Interviewer: The starting design is a 66-residue minibinder against the bacterial large ribosomal subunit protein bL25.

Target: MATDILLNVELRERTGKGGSRQARRENRVPAILYGGKEAPVSISLDRIEILKALNTGKFLSNLVEIEHKGKKQFVIPQDVQFHPVTEVALHVDLYRVKEDQLVKVEVPVHFTGEDVSPGIKRGGSLNIVRHTVELEVPAGHIPEFLTGDVSSLDIGDNVKISNIELPKDATPTITDRDFTIATIVGRTASAKADDAEDDAAEEEGEAEA

Starting design: GEKKRILRRQFRKMVEDYYKEMRDLLEFLIKKGYSDEEQRKLLKQWRERFRQKLERYKELLKEFEQ

Structure prediction before any mutation:
């Protein structure tokens, strides 16, 4: 599977010439490559390449290829640390994956059919309980988003995870219940819906922040 | 100023220490047999603590504005 992003990487030595200082001299961004039951490896990325990758808006939590001396491997960038004022990249965390490896990722939910929904036409509103769903999915098949179809829903109806079409081989990490993604609430009840946050407590399973 | 330059140097040292600590943490976790998912979870917590340090330094920089 081809990805949109390929980064050329160099290995960094921890000792001797002060690896982080050398990376700065070479206009490179330090990174750590970890996971896959192998020791972590300190690498560096070209600052221009990483800037271009960040500007795509699809760098984090997507399959990315890295290349070292002609050898390619897949990674999922987990985080980028930015300077708090200048916002330049300080450090990148790269998680080693194989294309068919199952990984846990949060995938955004997009909703369709709002303009034809009986509930919304009647003046209801879409109350989104979960903006993302954590899936376990092969790294090569991470979807950009999930689709929640509300075209047939009336006031009081909801979208549950069972109503979402999932990619091949993807499963939600919450498997003990058919949890709610969104609800159509009535216009007059919208101001009172603040008390209907029972499903918000379910997000503790996605990570603490 | 001179004070702002000193603060930036201290900040860079904090970042360099973070790189070393992160690698040491990951080496420790793999030696202790932590799974990839456990490593990712613990590393996420570590990154959040570092992000808080970055915010504290941002606030300190604001206080030293000339």
């Amino acid at each position: 599977m081809a990805t949109d992003i390929l980064l050329n990487v160099e290995l960094r030595e921890r000792t001797g010439k002060g690896g982080s200082r050398q990376a700065r001299r070479e206009n490179r961004v330090p990174a750590i490559l970890y996971g896959g039951k192998e020791a972590p490896v300190s690498i560096s990325l070209d600052r221009i390449e990483i800037l271009k990758a960040l500007n795509t808006g699809k760098f984090l939590s997507n399959l990315v290829e890295i290349e070292h001396k002609g050898k390619k491997q897949f990674v999922i960038p987990q985080d980028v640390q930015f300077h708090p004022v200048t916002e330049v990249a300080l450090h990148v965390d790269l998680y080693r994956v194989k294309e068919d490896q199952l990984v846990k990722v949060e995938v955004p939910v997009h909703f369709t059919g709002e303009d034809v929904s009986p509930g919304i036409k009647r003046g209801g509103s879409l109350n989104i309980v979960r903006h993302t769903v954590e899936l376990e999915v092969p790294a090569g098949h991470i979807p950009e988003f999930l689709t929640g179809d509300v075209s047939s829903l009336d006031i009081g109806d909801n979208v549950k995870i069972s109503n979402i079409e999932l990619p091949k081989d993807a499963t939600p990490t919450i498997t003990d219940r058919d949890f709610t993604i969104a609800t159509i609430v009535g216009r007059t009840a919208s101001a009172k819906a603040d008390d209907a946050e029972d499903d918000a407590a379910e997000e503790e399973g996605e990570a603490e922040a | 100023g001179e004070k702002k330059r000193i603060l930036r140097r201290q900040f860079r040292k904090m970042v360099e220490d973070y790189y070393k600590e992160m690698r040491d943490l990951l080496e420790f976790l793999i030696k202790k047999g932590y799974s990839d998912e456990e490593q990712r979870k613990l590393l996420k917590q570590w990154r959040e603590r570092f992000r808080q340090k970055l915010e504290r330094y941002k606030e300190l920089l604001k206080e030293f504005e000339q």

How does it sit?

Designer: Two helices lie across the target's strands and loops. The first runs past the target's Arg24, Ile32 and Pro40; the second covers its Tyr34, the acidic Asp79 and Asp93, and Pro84. All structures and binding outcomes here are computed, not measured. Each candidate is compared with the template, the best design so far.

Interviewer: Take L43T. The binder's Leu43, in the second helix, rests against the target's Tyr34. Which binds more strongly, candidate or template?

Designer: The template, by prediction. Threonine only grazes Tyr34, probably because it is too short and polar to cover the ring as leucine does.

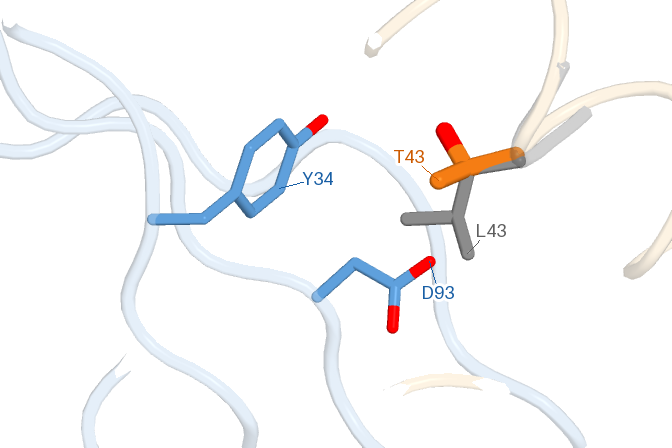
L43T beside the target's Tyr34 and Asp93, with the old side chain gray, the new one orange and target residues blue. The close-ups each come from a single predicted structure, whose polar contacts are dashed; a bond that most other predictions lack is treated as absent in the text.

Interviewer: Now E27D, R40K and L43E together. The binder's Glu27 pairs with the target's Arg14 and touches Pro40. Its Arg40 lies against the target's Tyr34 and Tyr95 and hydrogen-bonds to Gln78 and the Lys104 backbone, while its Leu43 meets Tyr34. Is affinity expected to increase?

Designer: No, a large decrease is expected, and the candidate has no reliable placement. Glutamate at 43 would put negative charge near the target's Asp93, a plausible problem, but no replacement can be blamed individually.

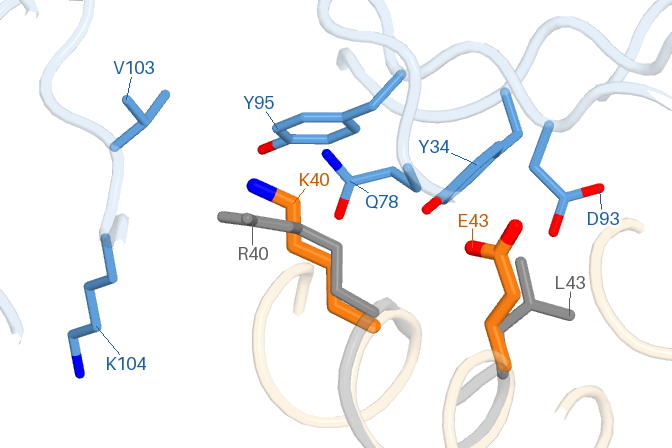
R40K and L43E overlaid on the template's pose, near the target's Tyr34, Gln78, Asp93 and Tyr95.

Interviewer: The binder's Gln39, in the second helix, just brushes the target's Tyr34 and Gly35. Does binding survive Q39N intact?

Designer: No, predicted binding weakens greatly, and the docking becomes uncertain. Such faint contacts don't explain it. Asparagine suits helices less well than glutamine, which might contribute.

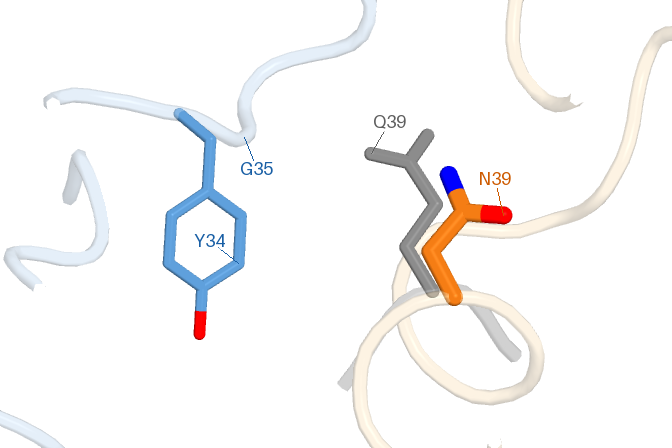
Q39N by the target's Tyr34 and Gly35.

Interviewer: The binder's Arg12, in the first helix, makes no lasting contact. What does R12D do to complex formation?

Designer: It is predicted to favour it, so this becomes the template. Aspartate just reaches the target's Arg24, and the binder's Glu16 gains a hydrogen bond to the target's Ser20 backbone. Swapping positive charge for negative probably suits this arginine-rich target helix.

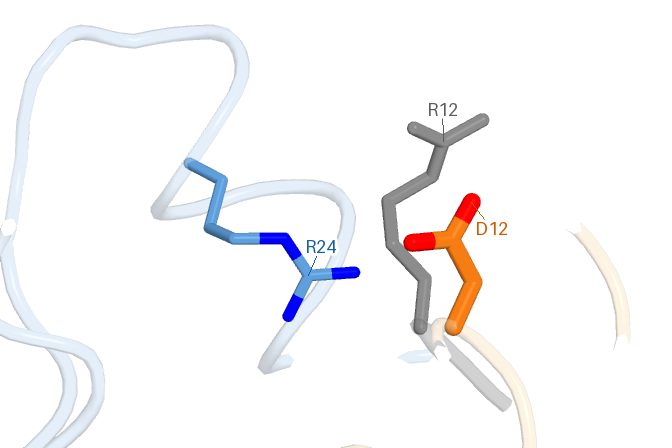
R12D near the target's Arg24.

Interviewer: R40T replaces the binder arginine that lies on the target's Tyr34 and Tyr95 and bonds to Gln78 and Lys104. How do candidate and template rank?

Designer: The template is predicted to bind more strongly. Threonine hydrogen-bonds to Tyr34 but loses arginine's other contacts. It seems too small to cover both tyrosines.

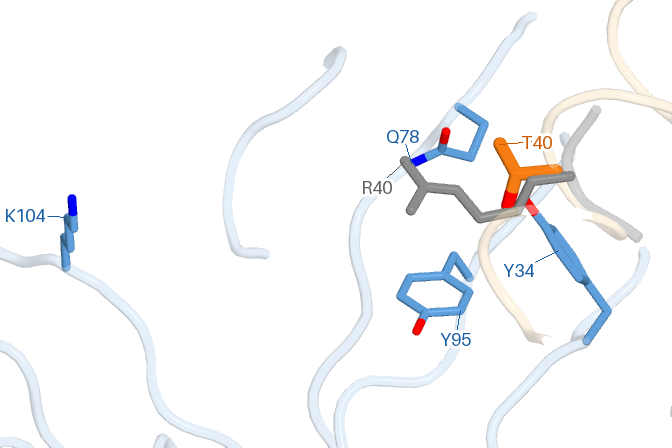
R40T with the target's Tyr34, Gln78, Tyr95 and Lys104.

Interviewer: Consider M22L, I30H and R40I. The binder's Met22 touches the target's Ile32 and Asp93, its Ile30 meets the Lys37 and Glu38 loop, and its Arg40 sits on the tyrosines as before. Should affinity rise?

Designer: Yes, an increase is expected, and all three replacements enter the template. Leucine keeps the target's Ile32, and histidine extends along its loop to Ala39 and Pro40. Isoleucine gives up arginine's hydrogen bonds but, unlike threonine, lies against both tyrosines. That suggests covering the rings matters more than those bonds, though the credit cannot be divided.

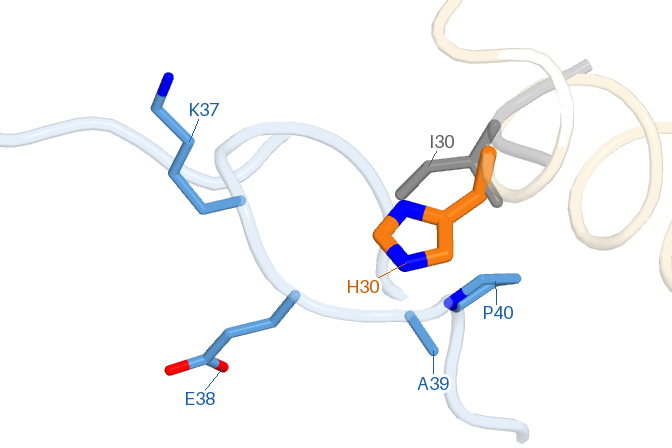
I30H along the target's Lys37, Glu38, Ala39 and Pro40.

Interviewer: The binder's His30 now lines the target's loop from Lys37 to Pro40. Does H30D leave binding intact?

Designer: No, it is predicted to weaken sharply. Aspartate hardly reaches the loop, and the binder's Glu16 and Tyr19 lose contacts around the target's Ser20. A short acid probably covers too little and may be repelled by the target's Glu38.

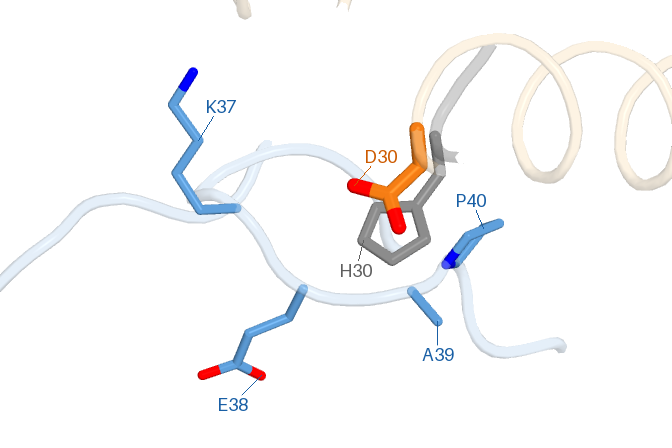
H30D at the target's loop from Lys37 to Pro40.

Interviewer: The binder's Arg47, in the second helix, forms salt bridges with the target's Asp79 and Asp93. What is the forecast for R47N?

Designer: Complex formation is predicted to be favoured, and R47N joins the template. Asparagine hydrogen-bonds to both aspartates, while the binder's Leu43 gains contact with Asp93 and its Tyr18 with the target's His91. A compact, neutral donor may satisfy the acids while letting neighbouring residues settle closer.

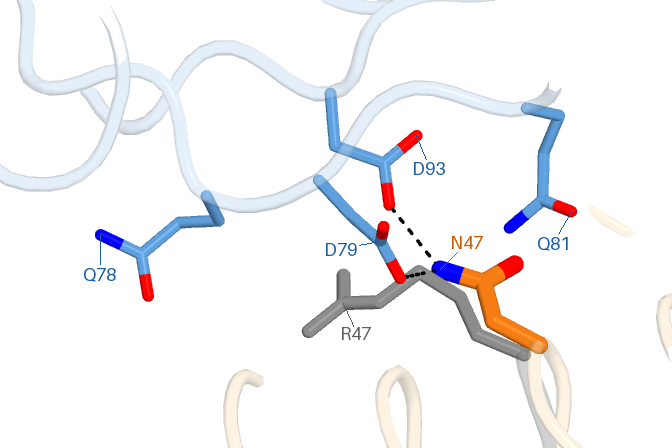
R47N among the target's Gln78, Asp79, Gln81 and Asp93.

Interviewer: Take H30F, Q39I and R56E. The binder's His30 lines the target's loop and hydrogen-bonds to the Glu38 backbone. Its Gln39 skims the target's Tyr34 and Gly35, and its Arg56 has no regular partner. Which side binds more strongly?

Designer: The template, by a wide predicted margin; no convincing arrangement emerges for the candidate. Phenylalanine cannot make histidine's hydrogen bond, and position 39 has already looked sensitive, but the cause is unresolved.

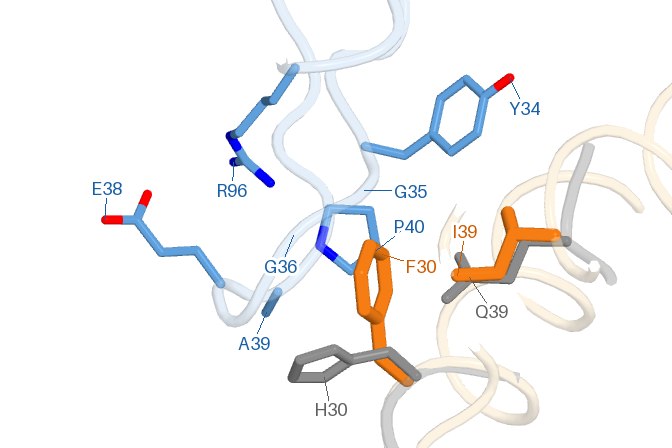
H30F and Q39I overlaid on the template's pose, near the target's Tyr34, Gly35, Glu38 and Pro40.

Interviewer: What about F11Y, H30Y and E37S? The binder's Phe11 touches the target's His83 and Pro84, its His30 follows the loop, and its Glu37 grazes the target's Lys104. Is higher affinity expected?

Designer: No change is expected, so the template stays. Tyrosine at 11 meets the target's His83 and Leu90, and serine makes no lasting contact. Tyrosine at 30 covers the target's Glu38 to Pro40 without the backbone bond, so another ring may serve there, unless the replacements offset one another.

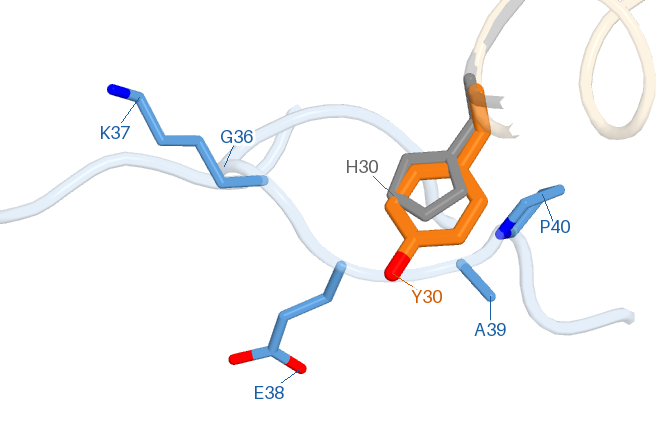
H30Y beside the target's loop from Gly36 to Pro40.

Interviewer: Now Y19W, Q39D and L54F. The binder's Tyr19 sits against the target's Ser20, Pro30 and His91 and hydrogen-bonds to the Leu90 backbone. Its Gln39 brushes the target's Tyr34 and Gly35, and its Leu54 touches Pro84. Does binding hold?

Designer: No, the prediction is much weaker. Tryptophan keeps only Pro30 and His91, aspartate lies against Tyr34, and phenylalanine spreads over the target's Gln81, Phe82, Pro84 and Leu90. Extra contact is evidently no guarantee. Losing Gln39 is again a suspect, though not isolated here.

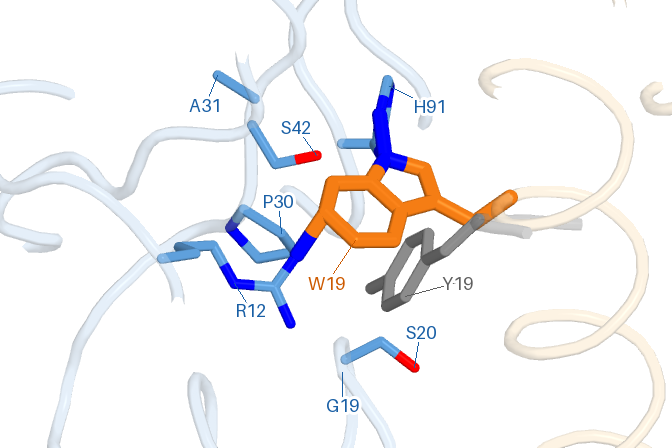
Y19W near the target's Ser20, Pro30 and His91.

Interviewer: The binder's Leu26, in the first helix, lies on the target's Ile32, Tyr34 and Pro40. How does L26A affect complex formation?

Designer: It is predicted to leave it unaffected, and the template keeps leucine. Alanine still touches Ile32 and Pro40. It loses Tyr34, but the binder's Gln39 moves against that ring, which may compensate.

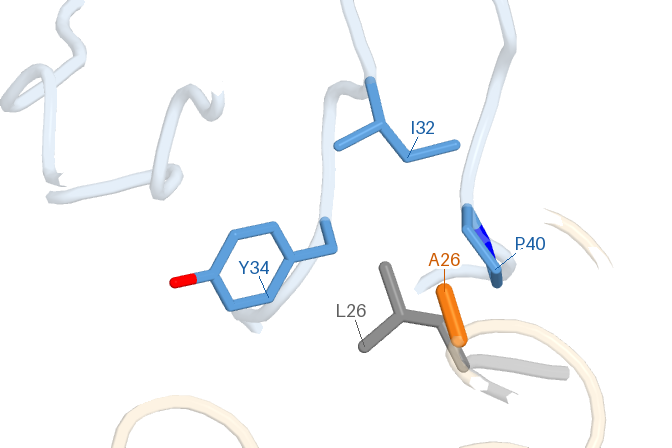
L26A with the target's Ile32, Tyr34 and Pro40.

Interviewer: Y19L replaces the binder tyrosine that touches the target's Ser20, Pro30 and His91 and bonds to the Leu90 backbone. How does it rank against the template?

Designer: They look equivalent in the prediction, so the template stands. Leucine keeps the packing without the hydrogen bond, suggesting that bond is dispensable.

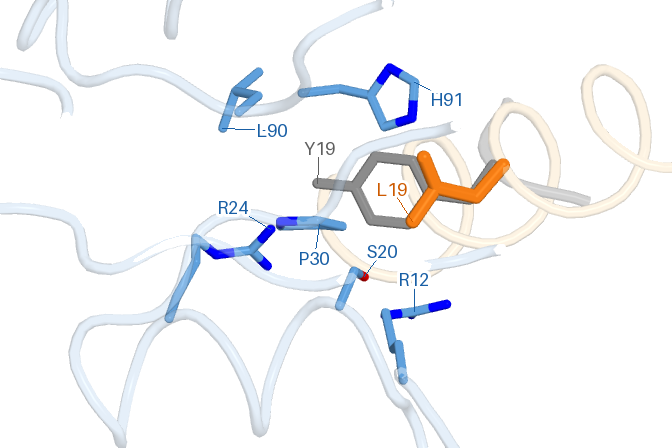
Y19L among the target's Ser20, Pro30, Leu90 and His91.

Interviewer: The binder's Tyr57, late in the second helix, touches the target's Pro84. Should Y57F raise affinity?

Designer: No change is expected, and tyrosine stays. Phenylalanine has no consistent contact with the target, so this contact at the edge probably contributes little.

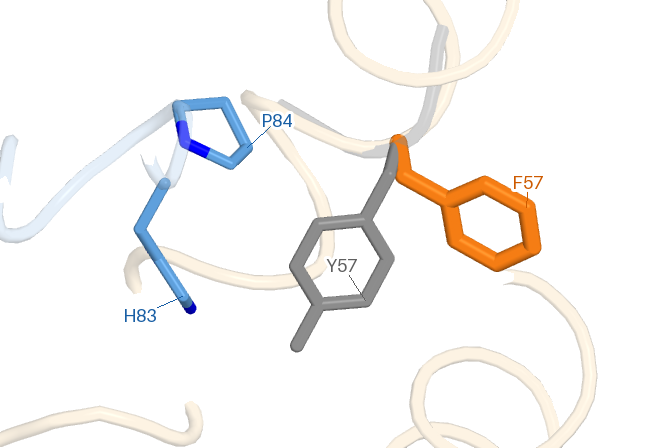
Y57F near the target's His83 and Pro84.

Interviewer: Consider Y19T, L26W and F50S. The binder's Tyr19 occupies the site by the target's Pro30 and His91, its Leu26 covers the target's Ile32, Tyr34 and Pro40, and its Phe50 rests on Gln81. Does binding survive intact?

Designer: No, predicted binding falls steeply, with no trustworthy pose. Tryptophan may crowd a site where alanine suffices, and serine may strip packing from the interface or between the helices. Their effects can't be separated from threonine's.

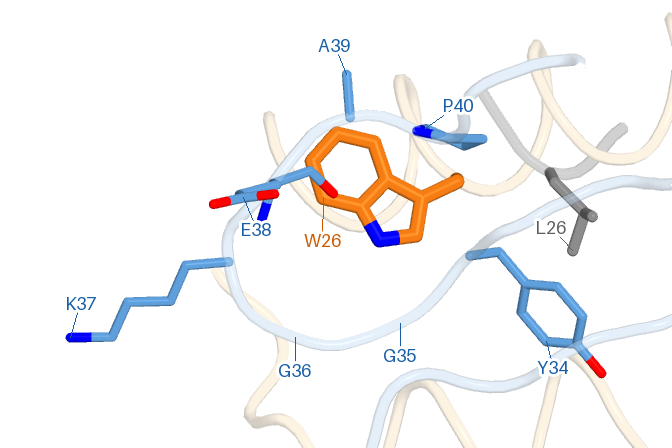
L26W by the target's Tyr34 and its loop from Gly35 to Pro40.

Interviewer: With Y19N, the binder tyrosine against the target's Ser20, Pro30, His91 and Leu90 becomes a small amide. What happens to complex formation?

Designer: It is predicted to be unaffected, and the template is retained. Asparagine loses the packing but hydrogen-bonds to Ser20. Since leucine is tolerated too, neither the ring nor its bond to Leu90 appears essential.

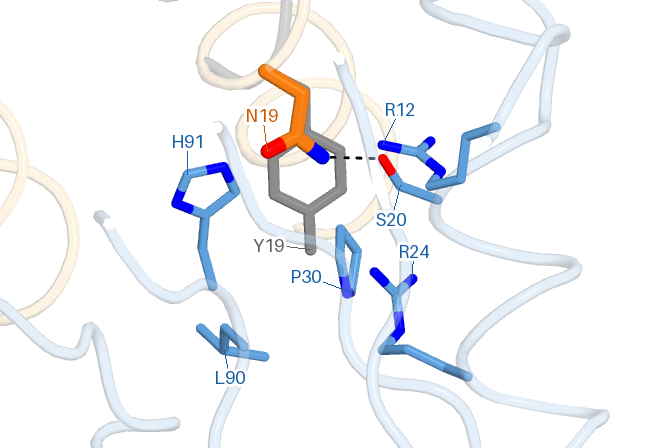
Y19N with the target's Ser20, Pro30, Leu90 and His91.

Interviewer: Which design is best overall?

Designer: The one carrying R12D, M22L, I30H, R40I and R47N. It has a confidently modelled interface and far stronger predicted binding than the start.

Final design: GEKKRILRRQFDKMVEDYYKELRDLLEFLHKKGYSDEEQIKLLKQWNERFRQKLERYKELLKEFEQ

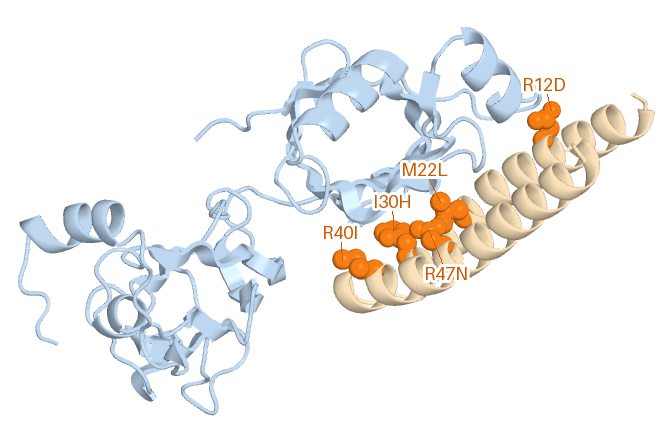
The final complex, with the target pale blue, the binder pale orange and side chains that differ from the start as orange spheres.

Interviewer: So what does this target want from a binder?

Designer: The predictions favour an acid at binder position 12, which in the final model pairs with the target's Arg21 and Arg24, and a compact hydrogen-bond donor at 47 for the target's Asp79 and Asp93. They favour nonpolar cover over the target's Tyr34, Tyr95 and Ile32, supplied by the binder's Ile40, Leu43 and Leu22, and a ring such as histidine at 30 along the target's Lys37 to Pro40 loop. Support for Leu22, His30 and Ile40 comes largely from their arrival together.

The binder's Gln39 is worth keeping, since every candidate that changes it has much weaker predicted binding. Position 19 accepts leucine or asparagine, 26 accepts alanine, and 57 accepts phenylalanine, all without predicted gain. The predictions argue against threonine at 40 or 43, aspartate at 30 and asparagine at 39.